Minibinder designs against an ArsR family transcriptional regulator

The target is an ArsR family transcriptional regulator from Nitrososphaerota.

Target sequence: MSGREYSRKLVRPGSEIYSRIIEVLEKLGGKAMESNLLEELKKRGFDVSLPELRNMLMKLEIRDKVRVLSLDEERRVVELLVRLRSPEKA

Starting binder: MNFKKYSKEELERMHDLLKEILRSDYPIEEEYLEDAEREMHDALMNGGGSRRKFLEFEKEIEELLKERN

This is the structural model for those sequences.
Amino acid sequence: MSGREYSRKLVRPGSEIYSRIIEVLEKLGGKAMESNLLEELKKRGFDVSLPELRNMLMKLEIRDKVRVLSLDEERRVVELLVRLRSPEKA
Amino acid sequence: MNFKKYSKEELERMHDLLKEILRSDYPIEEEYLEDAEREMHDALMNGGGSRRKFLEFEKEIEELLKERN
């Protein structure tokens, strides 16, 4: 393959990637364009495609962790529905 | 979506897909989905509202499977 499509690395979708998505959303202010979320994940070493991200966001939405809103046919906004808590030590 | 047009066997596979979507952390391998499963999976992924759709689809499929028992 001479193009950019020679392979697509699937991120192994364990709890780490879902936790990372939630962390990145929180850092972006709890609400982000889907495209910005995708780029931030890639910057952090999570090489996911848009279809793969959409699959993971669907699962998060089914579990009531995020809400996905379509602005139009191409753009979506992802909103975090859960709060991350710092561990509390006595 | 109109689940009445699917056979009992198709509805059972679609119900199993919903369980797998909720249970597994892995992406669904779309190349192995038959037409009924693929249509439902695409509806869940398109346009947001996936939690509401999931619950509605699960309920409708379960009701139809009870009727056909």
């Amino acid at each position: 393959m001479s193009g950019r499509e020679y392979s697509r690395k699937l991120v192994r979708p364990g709890s780490e990637i879902y936790s990372r998505i939630i962390e990145v959303l929180e850092k972006l202010g709890g609400k982000a364009m889907e495209s910005n979320l995708l780029e931030e994940l890639k910057k952090r070493g999570f090489d996911v495609s848009l279809p793969e991200l959409r699959n993971m966001l669907m699962k998060l939405e089914i579990r009531d962790k995020v809400r996905v809103l379509s602005l139009d046919e191409e753009r979506r906004v992802v909103e975090l529905l859960v709060r991350l808590r710092s561990p509390e030590k006595a | 979506m109109n689940f009445k047009k699917y056979s009992k066997e198709e509805l059972e596979r679609m119900h199993d897909l919903l369980k797998e979507i909720l249970r597994s952390d892995y992406p669904i391998e779309e190349e192995y989905l038959e037409d009924a499963e693929r249509e439902m999976h695409d509806a869940l992924m398109n346009g947001g509202g996936s939690r509401r759709k999931f619950l509605e689809f699960e309920k409708e499929i379960e009701e139809l499977l009870k009727e056909r028992n």

All structures and binding changes here are computed predictions, not measurements.

1. Predicted consequence of the binder edits Asp25→Asn/Tyr26→Arg: greatly weakened binding. In the starting binder, loop residue Asp25 forms a salt bridge with target Arg63, while Tyr26 rests against target Arg12 and Pro13. The new design cannot be placed reliably, but removing an acid and adding a base plausibly suits this arginine-rich patch poorly. The start remains the current lead.

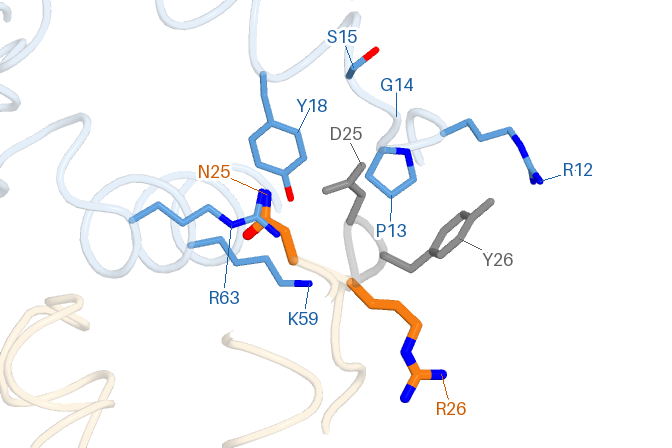
Asp25→Asn/Tyr26→Arg on the earlier pose, with old side chains gray, new ones orange and target residues, including Arg12 and Arg63, blue. The close-ups each come from a single predicted structure, whose polar contacts are dashed; some don't hold up in repeat predictions, and the text doesn't count them.

2. Leu22→Pro/Arg51→Val — predicted call: far worse. In the current lead, Leu22 in helix 1 makes a backbone hydrogen bond to target Arg63, and Arg51 in helix 3 bonds to the backbone of target Ile62 and touches Asp64. No dependable complex emerges. Proline may distort the helix, and valine lacks arginine's reach and polar tip.

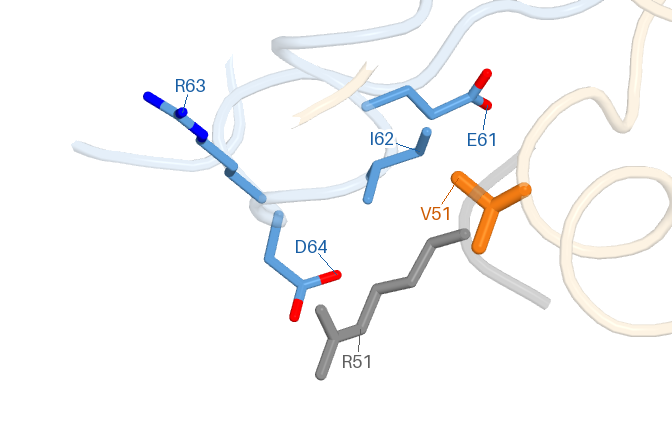
Arg51→Val beside target Ile62 and Asp64.

3. As a result of Tyr26→Met/Arg51→His, much predicted affinity is lost. The binder gives up the ring that lies against target Arg12 and Pro13, and histidine may be too short to reach the backbone of target Ile62. The new contacts are uncertain, and either edit could be responsible.

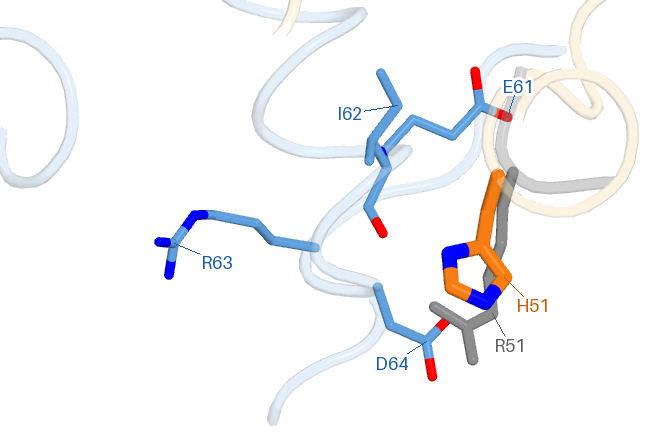
Arg51→His near target Glu61 through Asp64.

4. For Asp25→Glu/Phe54→Leu, modelled binding is lower. The current lead fits Asp25 against target Gly14 and Tyr18, and Phe54 of helix 3 against target Ile62. Keeping an acid and a hydrophobic residue may explain why this loss is smaller than the preceding ones, although the altered shapes still yield no reliable placement.

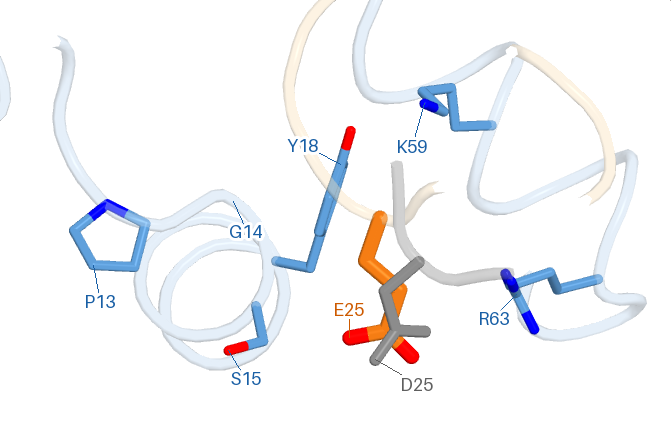
Asp25→Glu among target Gly14, Tyr18 and Arg63.

5. With Met45→Leu/Arg51→Val, binding is expected to weaken sharply. Binder Met45, in helix 2, lies across target Arg54, Asn55 and Met58, a surface that branched leucine may follow less easily. The new interface is unresolved. This design shares the loss of binder Arg51 with designs 2 and 3, which suggests, without isolating it, that the arginine matters.

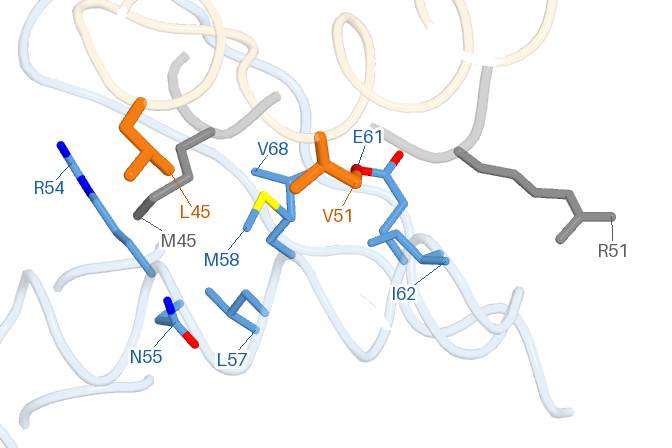
Met45→Leu/Arg51→Val with target Arg54, Asn55, Met58 and Ile62.

6. The computed binding call for Leu44→Phe/Ser50→Asp is a large loss. Binder Leu44 in helix 2 only grazes target Met58, while Ser50 in helix 3 hydrogen-bonds to target Glu61 through both backbone and side chain. Aspartate could repel that glutamate and phenylalanine could crowd the site, but there is no trustworthy structure to confirm either.

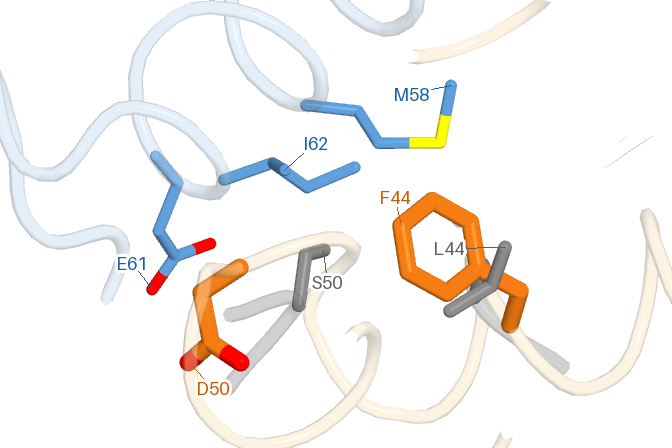
Leu44→Phe/Ser50→Asp on the earlier pose, near target Met58 and Glu61.

7. Predicted consequence of Leu22→Ser/Ser50→His: much weaker binding. Serine could in principle keep the backbone bond from binder position 22 to target Arg63, but may support helix 1 less well. Histidine may be too bulky where binder Ser50 meets target Met58 and Glu61. The binder finds no settled position, and the start is still the current lead.

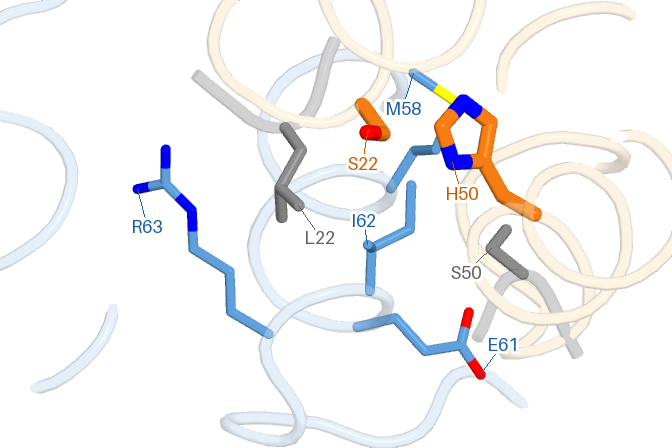
Leu22→Ser/Ser50→His on the earlier pose, near target Met58, Glu61 and Arg63.

8. Pro27→Ile/Met45→Gln — predicted call: better. In the binder loop, Pro27 touches only target Asn55, whereas Ile27 also reaches Val11, Glu52 and Met56. Binder Gln45 keeps the contact with target Met58 and the backbone bond to Arg76, but lets go of Arg54 and Asn55. Elsewhere, binder Ser24 gains a hydrogen bond to target Lys59, and binder Tyr32 meets target Arg8. Broader loop packing may outweigh the thinner contact at position 45. Both edits enter the current lead.

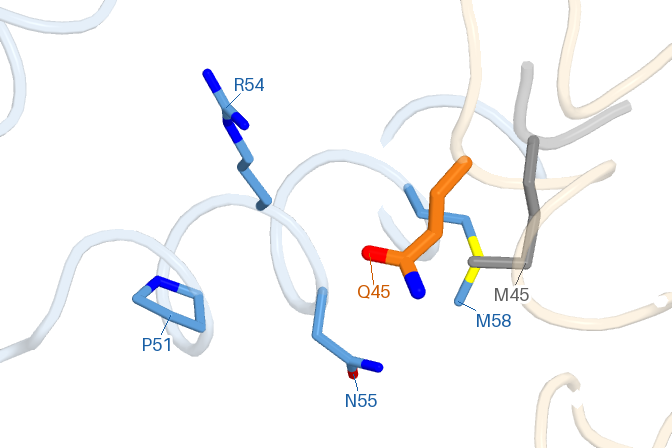
Met45→Gln beside target Arg54, Asn55 and Met58.

9. As a result of Ile27→Tyr/Ile28→Thr, modelled affinity falls steeply. Tyrosine may not fit where binder Ile27 sits between target Val11 and the helix bearing Asn55. Threonine makes the next loop position, which brushes target Leu10 and Asn55, more polar. Without a credible complex, the two effects remain conjecture.

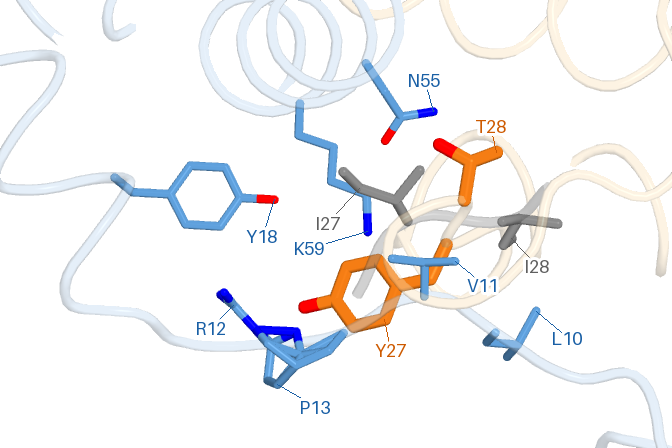
Ile27→Tyr/Ile28→Thr on the earlier pose, near target Leu10, Val11 and Asn55.

10. For Lys5→Gln/Ser50→Ala, predicted binding is far lower. Binder Lys5 lies in a loop with no lasting target contact, and alanine removes the hydroxyl that binder Ser50 offers target Glu61. The design docks only uncertainly, so the contacts cannot say whether that bond or an indirect effect of position 5 is responsible.

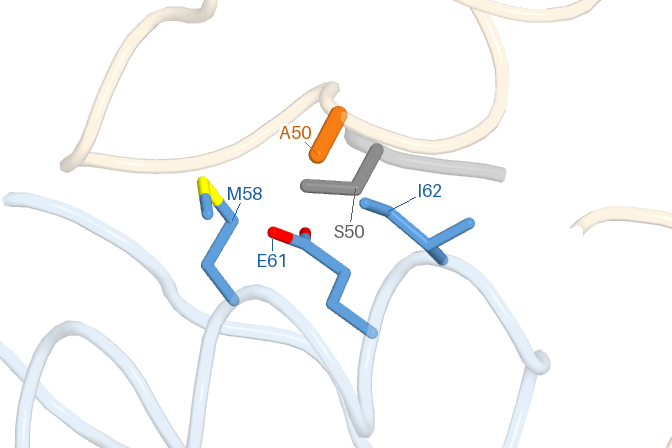
Ser50→Ala beside target Met58, Glu61 and Ile62.

11. With Gln45→Met/Ser50→Ala, computed binding improves greatly. Binder Met45 again spans target Arg54, Asn55 and Met58, as suits a flexible nonpolar side chain. Binder Ala50 loses the side-chain bond to target Glu61 but keeps its backbone bond and packing there. The hydroxyl is thus dispensable here, and the loss in design 10 may depend on its glutamine at position 5 or 45. This becomes the current lead, carrying Ile27, Met45 and Ala50.

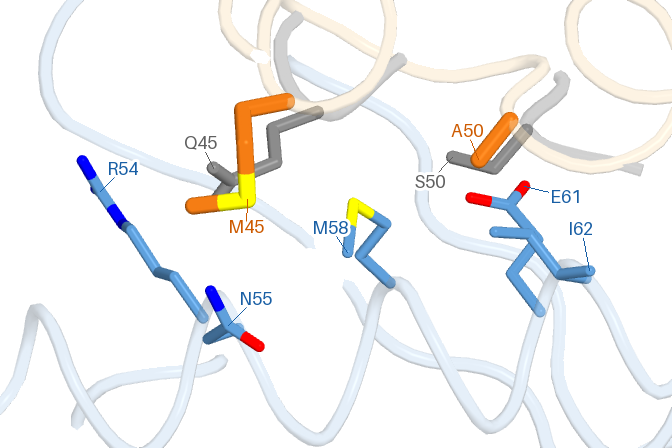
Gln45→Met/Ser50→Ala with target Arg54, Asn55, Met58 and Glu61.

12. The predicted binding call for Ile27→Pro/Glu29→Tyr is a heavy loss. In the current lead, Ile27 lies against target Glu52 and Asn55, while Glu29 skims target Lys9. The new arrangement is undetermined. A cost for restoring proline would agree with design 8, though the bulky tyrosine could also disturb the loop.

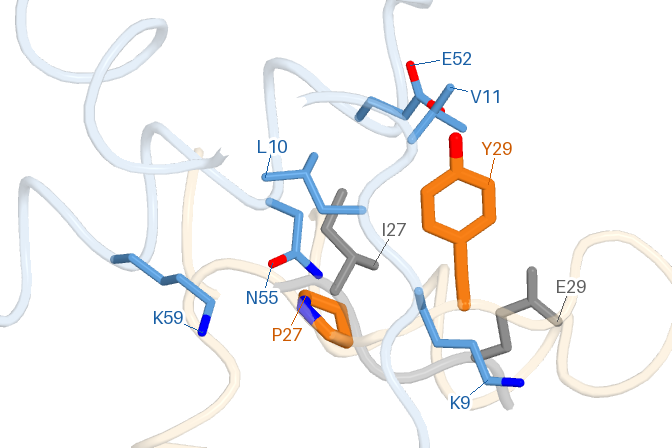
Ile27→Pro/Glu29→Tyr on the earlier pose, near target Lys9, Glu52 and Asn55.

13. Expected consequence of Tyr26→Trp/Glu34→Trp: severely weakened binding. In the current lead's loop, Tyr26 makes a backbone bond to target Lys59, and Glu34 has only glancing contact with target Arg4. Large indole rings might reshape the loop, but these contacts explain little and no convincing placement results.

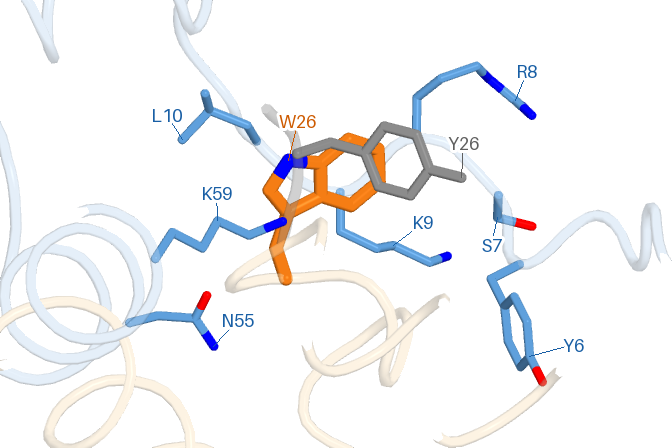
Tyr26→Trp near target Tyr6 through Leu10, Asn55 and Lys59.

14. Asp25→Lys/Leu44→Ile — modelled call: far worse. Binder Lys25 only brushes target Gly14 and Lys59, losing aspartate's salt bridge to target Arg63 and its packing and backbone bond with Tyr18. Binder Ser24 also loses its backbone bond to target Arg63. A new salt bridge from binder Glu20 to target Arg8, and relief of like-charge proximity between binder Arg13 and target Arg4, do not compensate. Since binder Ile44 retains leucine's contact with target Met58, the charge reversal is the likelier cause.

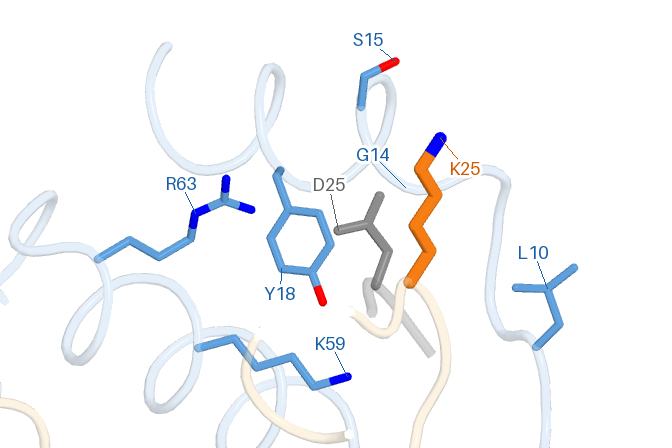
Asp25→Lys with target Gly14, Tyr18, Lys59 and Arg63.

15. As a result of Ile27→Asn/Gly49→Ala, a great deal of predicted affinity is lost. The binder sits differently, and neither new residue holds a stable target contact. Gone are the packing of Ile27 against target Glu52 and Asn55 and the backbone bond from Gly49 to target Glu61. Asparagine may be too polar, and the turn before helix 3 may need glycine's backbone freedom.

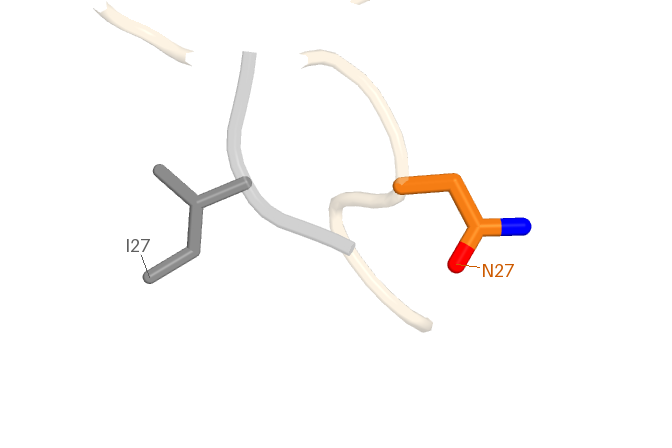
Ile27→Asn with the old binder laid onto the new pose and no target residue close enough to draw.

16. For Ile27→His/Glu31→Met, expected binding is much lower. Binder Glu31 is a loop residue without a persistent target partner, so suspicion falls on putting a polar ring where Ile27 meets target Glu52 and Asn55. The complex is too uncertain to exclude an effect of the methionine. Design 11 remains the current lead.

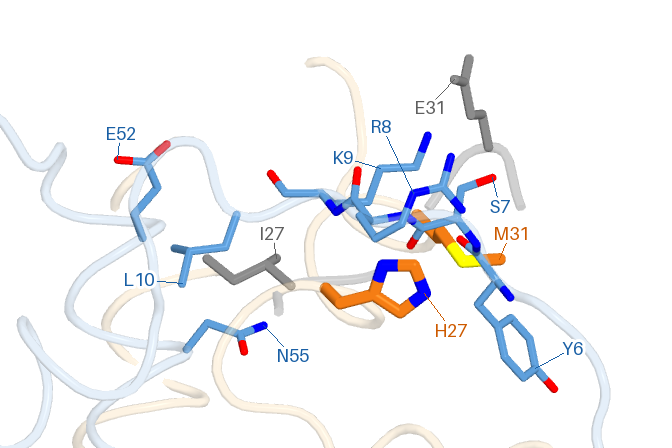
Ile27→His/Glu31→Met on the earlier pose, near target Tyr6 through Leu10, Glu52 and Asn55.

17. With Arg23→Glu/Glu29→Pro, predicted binding improves. Binder Pro29 settles against target Leu10, where glutamate only skimmed target Lys9, and may also stiffen the loop. Position 23 in helix 1 stays at the fringe of target Arg63, where an acid is plausibly more welcome than a base. Binder Ala50 gains contact with target Met58, while binder Glu37 loses a hydrogen bond to target Tyr6. Both edits are kept, and their shares cannot be separated.

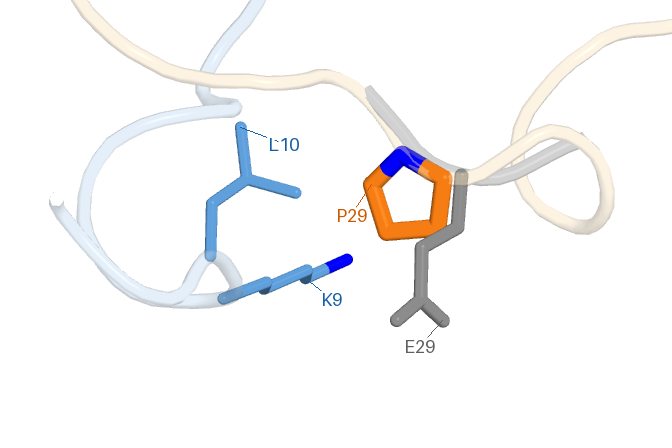
Glu29→Pro beside target Lys9 and Leu10.

Design 17 is the best overall, with a confidently modelled interface and far better predicted binding than the start. Its net edits are Arg23→Glu/Pro27→Ile/Glu29→Pro/Ser50→Ala.

Final binder: MNFKKYSKEELERMHDLLKEILESDYIIPEEYLEDAEREMHDALMNGGGARRKFLEFEKEIEELLKERN

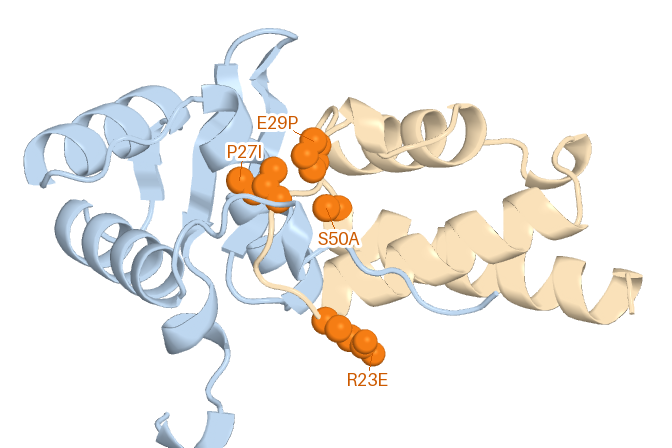
The whole final complex, with the target pale blue, the binder pale orange and side chains that differ from the start as orange spheres.

The predictions favor a binder that holds two neighboring patches, though paired edits make each single-residue preference an inference. At one, the end of helix 1 and the following loop make backbone bonds to target Lys59 and Arg63, and binder Asp25 supplies a short acid beside target Tyr18 and Arg63. The favored binder continues with Tyr26, a branched nonpolar Ile27 against target Glu52 and Asn55, and Pro29 against target Leu10, the last tested together with Glu23.

At the other patch, the predictions favor binder Leu44 and flexible Met45 over target Met58, Gly49 and a small neutral residue 50 at target Glu61, a long basic Arg51 reaching target Ile62 and forming a salt bridge with Asp64, and aromatic Phe54 on target Ile62. On the binder, they disfavor removing or reversing the charge at 25, proline, polar or aromatic residues at 27, acid or bulk at 50, and shorter side chains at 51.